# Designing a minibinder for a bacterial DUF5615 domain-containing protein

The target is a DUF5615 domain-containing protein from bacteria.

Target sequence: MRILTNENIPTAAVEALRSAGHDVVAVGAVARGSSDKMVLQLAVQENRLLLTFDKDFGELAFGDLHATAGVILLRISARSPSAVADMVVRAIARRDDWGGHFSVIDDTQTRMTALPKRG

Starting binder: QSEKEELEERLARVQPNYEALARKIKENGSDEQDRQDLEVMKRFMRLIREEIREIEEEERRQQ

Folding the sequences together gives this model.
């Protein structure tokens, strides 16, 4: 998968996703401190699935900005970087249809909602 | 603080990081991730500059 990780995604998770064979760009490396709007625009520009803890991306993705590569919102209780890494790698590997969806991953399930297409 | 000022601050922050990574690659060689990050930074700065130009164009239309 081509992935953009938002700034608060642990480095351990970025490294684990790369080790699993994903093409990962980290906001902290290329766009540190960017607003949510700019981060989503970057994800669209780069055709990358956005991985984030920040629920505010839901409003952006369904509203004015269309994240065609998809958005994953993590709502997991994991507290350590390694626990986040393990959860994320396993969760992403379970599916290959993340594109075009706003997906919420919590400790028990994944919920996926199709994003609007350009009108 | 205006949207344009926020974008200008963002660009000022990204530019030195881009230059530092470019210098690292030139001096030490690169891995594939460093080269990819550099290209992403370049495209991101272009995105920011385009947003600034659009705001400046709107300001000119309001004169």
């Amino acid at each position: 998968m081509r992935i953009l990780t938002n700034e608060n995604i642990p480095t351990a998770a970025v490294e684990a996703l790369r080790s699993a064979g994903h093409d990962v760009v980290a906001v902290g490396a290329v766009a540190r401190g960017s607003s949510d709007k700019m981060v989503l625009q970057l994800a669209v520009q780069e055709n990358r699935l956005l991985l984030t803890f920040d629920k505010d991306f839901g409003e952006l993705a369904f509203g004015d900005l269309h994240a065609t590569a998809g958005v994953i919102l993590l709502r997991i209780s994991a507290r350590s970087p390694s626990a986040v890494a393990d959860m994320v790698v396993r969760a992403i590997a379970r599916r290959d249809d993340w594109g075009g969806h706003f997906s919420v991953i919590d400790d028990t399930q994944t919920r996926m909602t199709a994003l609007p297409k350009r009108g | 603080q205006s949207e344009k000022e926020e974008l200008e601050e963002r660009l000022a922050r990204v530019q030195p990081n881009y230059e530092a990574l470019a210098r690292k690659i030139k001096e030490n060689g690169s891995d594939e991730q460093d080269r990819q990050d550099l290209e992403v930074m370049k495209r991101f700065m272009r995105l920011i500059r385009e947003e600034i130009r659009e705001i400046e164009e709107e300001e000119r239309r309001q004169q």

All structures and binding effects here are computed estimates that only experiments could confirm.

## The middle of binder helix 2 and its neighbours

What happens when the starting binder takes E3G and M41D?

Result: The pair is predicted to be severely damaging, and no reliable pose emerges. Binder E3 only grazes target K37, whereas M41 rests on target V30. Placing a charge against that valine is a plausible cause, though glycine may also weaken helix 1.

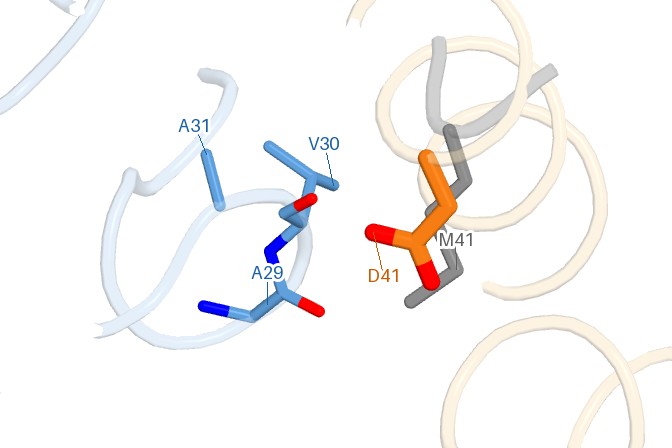
Binder M41D, overlaid on the earlier pose near target A29, V30 and A31, with the old side chain gray, the new one orange and target residues blue. Throughout, dashed lines are the polar contacts of just the one model drawn; the text counts only contacts that most of the models share.

How does the starting binder fare with V14A and F44Y?

Result: This candidate is predicted to be advantageous and becomes the running best. Tyrosine keeps the phenylalanine's packing on target A31, M38 and L42 and adds S34, a polar neighbour that may suit its hydroxyl. Binder position 14 gives up a faint touch on target V30, while Q36 gains a hydrogen bond to target R48. Neither change can take sole credit.

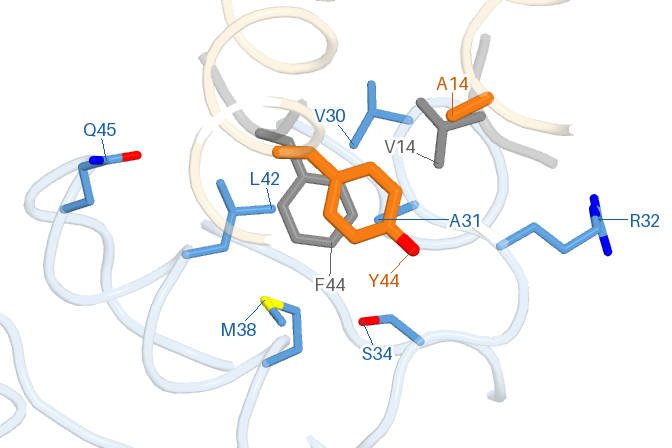
Binder F44Y and V14A, with target V30, A31, S34, M38 and L42.

What do Q36D and M41V do to the running best?

Result: They are predicted to be very damaging, leaving the pose uncertain. Binder Q36 hydrogen-bonds to target D23 and R48, and aspartate would bring a like charge toward D23. Valine at 41 is also less suited to a helix than methionine.

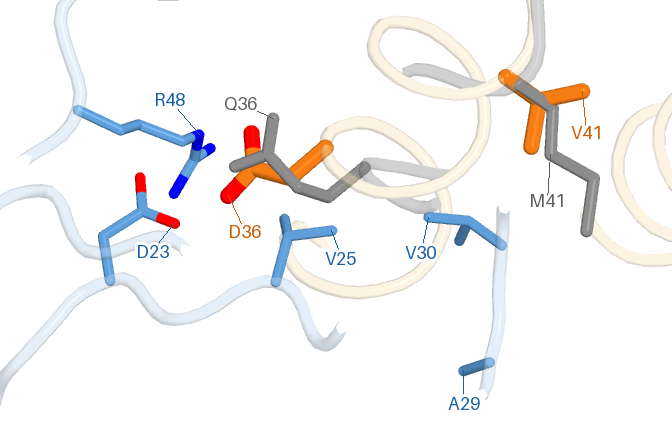
Binder Q36D and M41V, with target D23, V25, V30 and R48.

What about D37S together with Y44F?

Result: The prediction is strongly damaging. Serine barely reaches target V30, on which binder D37 packs, and phenylalanine loses target S34. Binder Q33 and Q36 also lose hydrogen bonds to the target's V24 backbone and R48, suggesting that the disturbance spreads along the helix.

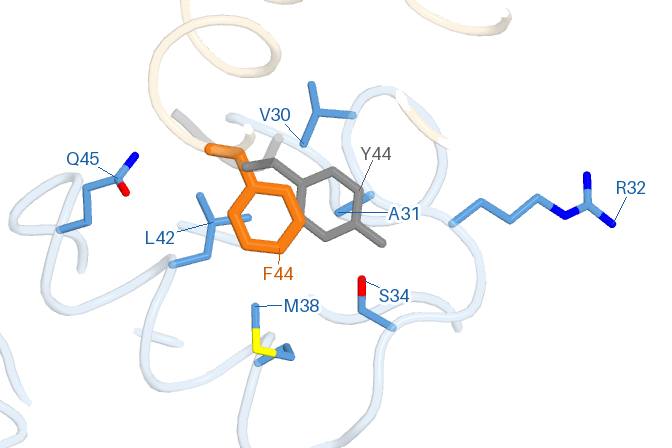
Binder Y44F, with target A31, S34, M38 and L42.

How do Q33D and Y44V compare with the running best?

Result: They are predicted to be highly damaging, with no dependable pose. Binder Q33 hydrogen-bonds to target R18 and the V24 backbone, a span aspartate may be too short for. Valine probably cannot cover the patch under the Y44 ring.

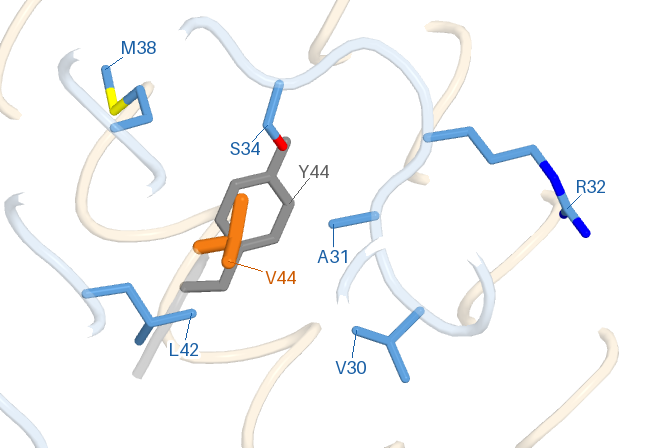
Binder Y44V, with target A31, S34, M38 and L42.

What follows from V40F and R46Q?

Result: A severely damaging effect is predicted, and the binder finds no convincing placement. Its V40 nestles among target V25, V30, L42 and E46, while its R46 only brushes target Q45. Crowding by the new ring is the likelier explanation.

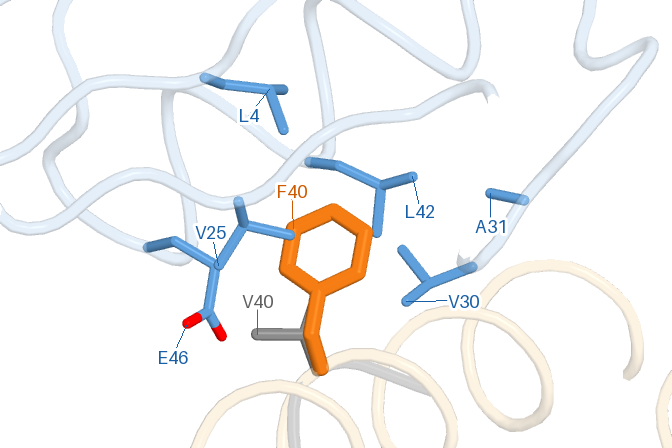
Binder V40F, with target V25, V30, L42 and E46.

And V40Y paired with R43K?

Result: This too is predicted to be very damaging, again without a reliable pose. Lysine keeps the charge that lets binder R43 form a salt bridge with target E46, so suspicion falls mainly on the bulky ring at 40.

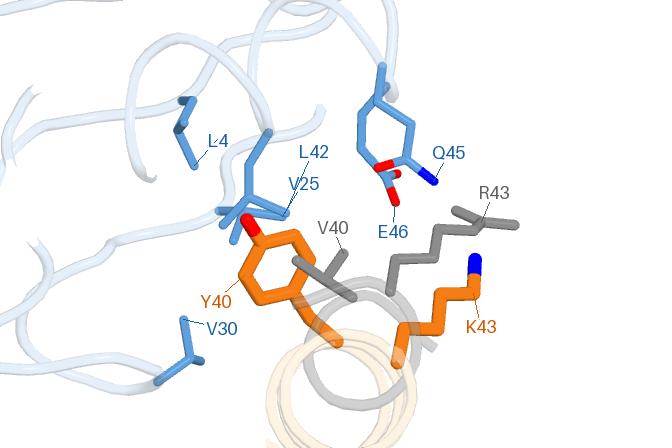
Binder V40Y and R43K, with target V25, V30, L42 and E46.

## The edges of the interface

What is the effect of L7D and R46E?

Result: The pair is predicted to be tolerated, with no clear gain, so the running best stays. Binder position 7 skims target M38 before and after, and position 46 loses only a glancing contact with target Q45. Binder E51's salt bridge to target K37 and Q36's packing on target V25 also disappear, at little apparent cost.

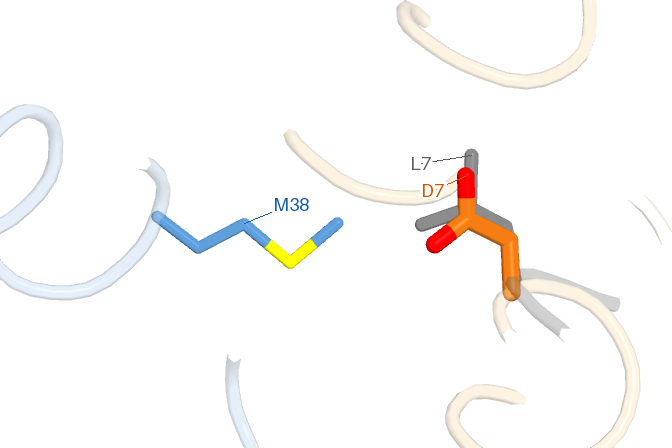
Binder L7D, with target M38.

How does the running best respond to Q36Y and E51D?

Result: The changes are predicted to be heavily damaging, and the pose becomes uncertain. Tyrosine may not fit where binder Q36 bonds to target D23 and R48. Aspartate shortens the side chain that pairs with target K37, though the previous candidate suggests that this bridge is dispensable.

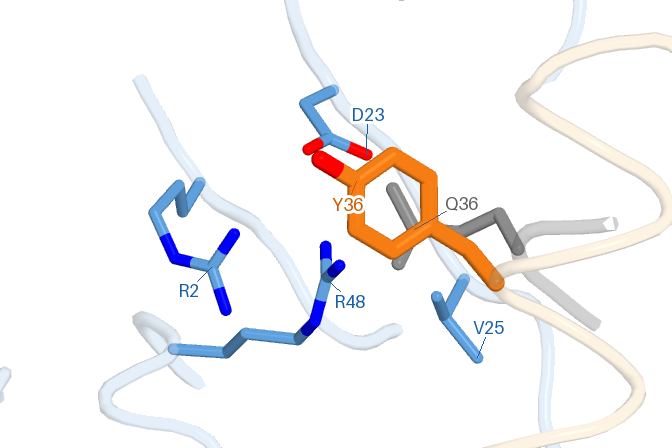
Binder Q36Y, with target D23, V25 and R48.

What does E51N do alone?

Result: It is predicted to be strongly advantageous and gives the new running best. Near the end of helix 2, the salt bridge to target K37 gives way to a hydrogen bond with target Q41. Binder R43 gains a backbone hydrogen bond to target Q45, while L47 stops packing on Q45. The short, neutral amide may let the helix sit more favorably.

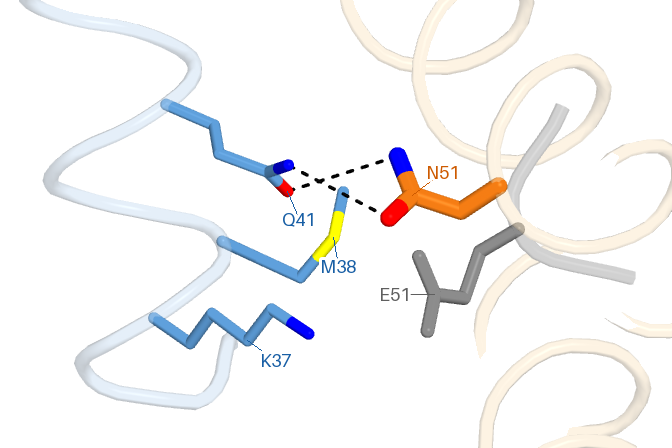
Binder E51N, with target K37, M38 and Q41.

## Along binder helix 1

What comes of N17S?

Result: The change is predicted to be tolerated, making essentially no difference, and is not kept. Neither side chain contacts the target consistently.

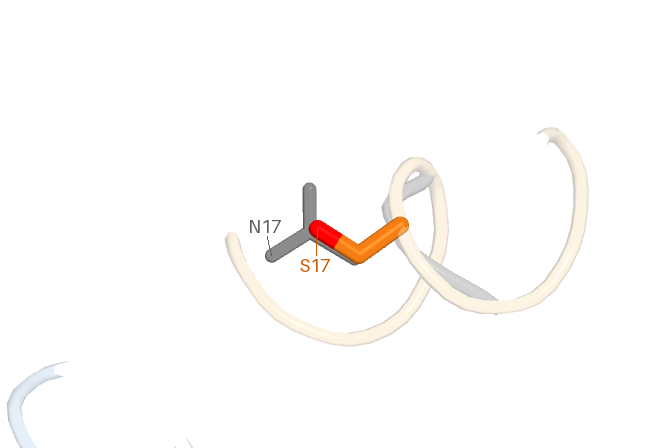
Binder N17S, with no target residue near enough to draw.

What about R10M with R13K?

Result: Predicted to be advantageous, this candidate becomes the running best. Binder R10 hydrogen-bonds to the target's G33 backbone and lies against S34 and S35. Methionine keeps only S35 but adds target M38, a good partner for a flexible, nonpolar chain. Binder Q36 loses its bond to target R48. Position 13 makes no steady contact either way, so R10M is the likelier contributor, though it is not tested alone.

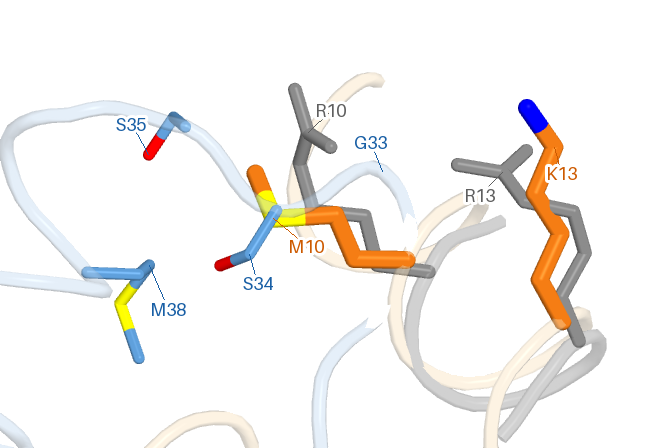
Binder R10M and R13K, with target G33, S34, S35 and M38.

## Facing target E46, M38 and V30

How do E3D and R43E fare?

Result: They are predicted to be damaging. Binder E3 forms a salt bridge with target K37 in the running best, and the shorter aspartate loses it. At 43, attraction to target E46 gives way to a close, probably repulsive, pairing of negative charges.

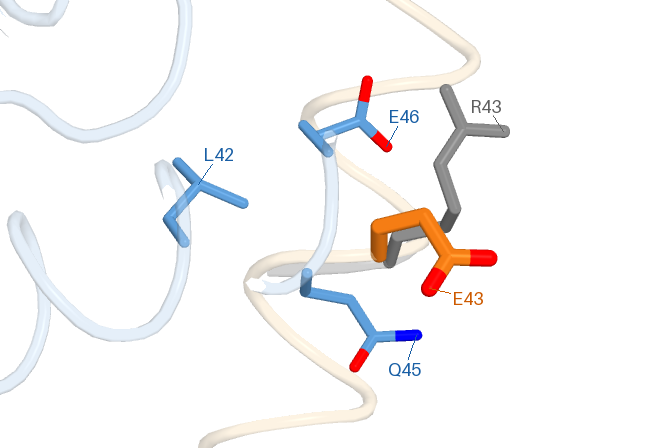
Binder R43E, with target L42, Q45 and E46.

What if R43F is the only change?

Result: The predicted effect is severely damaging. Phenylalanine packs on target L42, Q45 and E46, but the salt bridge to E46 and the backbone hydrogen bond to Q45 are gone. Nonpolar packing apparently cannot replace these polar links.

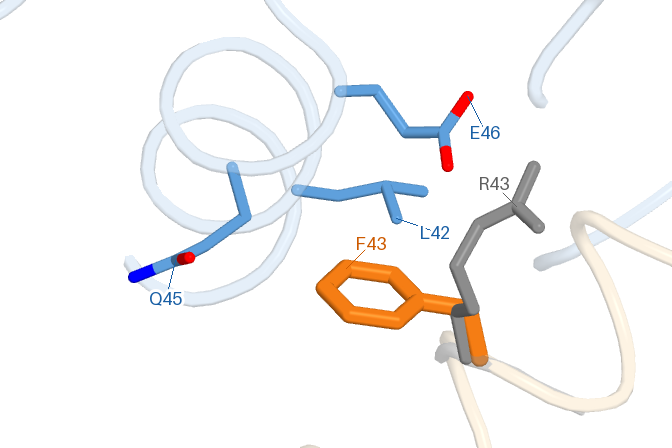
Binder R43F, with target L42, Q45 and E46.

What happens with L7I and Y44R?

Result: This candidate is predicted to be very damaging. Binder L7 and Y44 both pack on target M38 in the running best, and both replacements lose it. Arginine retains tyrosine's hydrogen bond to target S34, so that bond alone seems insufficient. Binder M10 also slips off target S35.

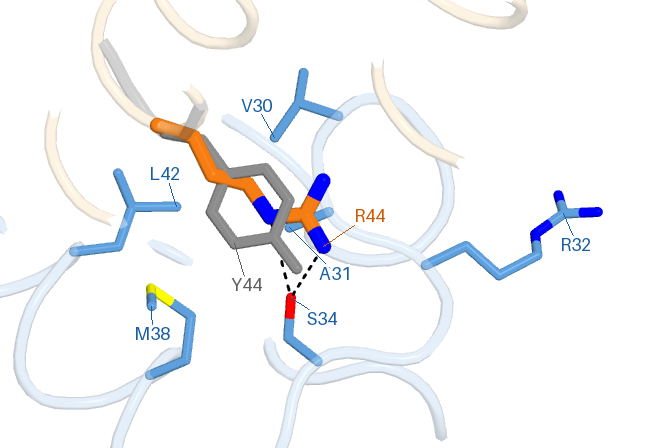
Binder Y44R, with target A31, S34, M38 and L42.

Where do M41F and L47F lead?

Result: They are predicted to be highly damaging, and no trustworthy pose remains. Binder M41 lies on target V30, and L47 on target M38, Q41 and L42. Rigid rings may be too bulky at either site.

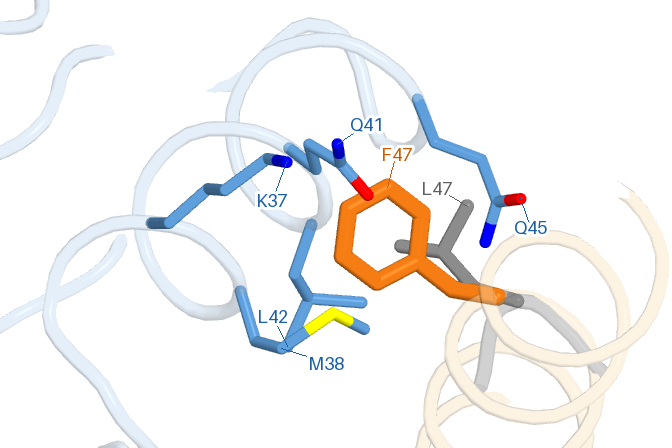
Binder L47F, overlaid on the earlier pose near target M38, Q41 and L42.

What is the outcome of M41V with I48Y?

Result: The prediction is strongly damaging. Valine still packs on target V30, but tyrosine hardly meets target M38, on which binder I48 rests. Binder N17 and Y44 gain contacts with V30, while E3, L7 and M10 lose theirs with target K37, M38 and S35, respectively. Helix 1 may be displaced.

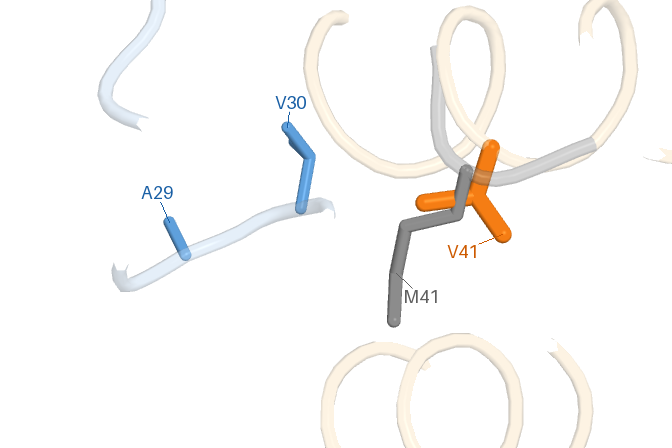
Binder M41V, with target A29 and V30.

## What this target wants

The best design carries V14A, F44Y, E51N, R10M and R13K. It is predicted to be strongly advantageous over the start, with a confidently modelled interface.

Final binder: QSEKEELEEMLAKAQPNYEALARKIKENGSDEQDRQDLEVMKRYMRLIRENIREIEEEERRQQ

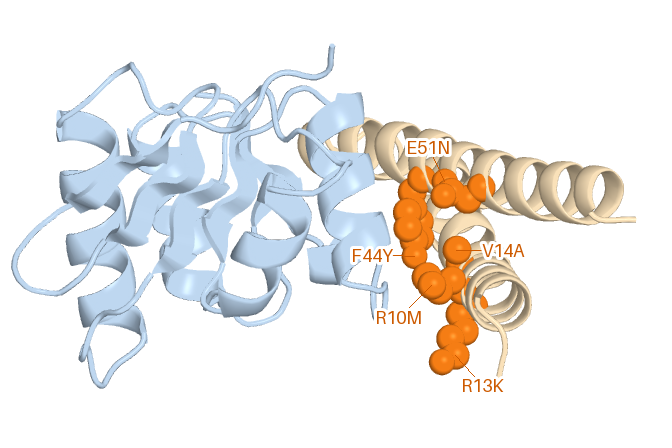
The final complex, with the target pale blue, the binder pale orange and side chains that differ from the start as orange spheres.

The predictions favor a closely fitted nonpolar core on helix 2: small V40 among target V25, V30 and L42, flexible M41 beside D37 on target V30, and the Y44 ring across target A31, S34, M38 and L42. Aliphatic L47 and I48, joined by L7 and M10 from helix 1, surround target M38.

Around that core, they favor binder glutamines at 33 and 36, facing target R18 and D23, arginine at 43 for target E46, and asparagine at 51 for target Q41. The preferences at 43 and 51 are the clearest, since each is tested alone.

The predictions argue against rings at binder 40, 41, 43, 47 or 48, acids at 33, 36, 41 or 43, and giving up tyrosine at 44. Most of these warnings come from paired changes, so they are less certain for any single position.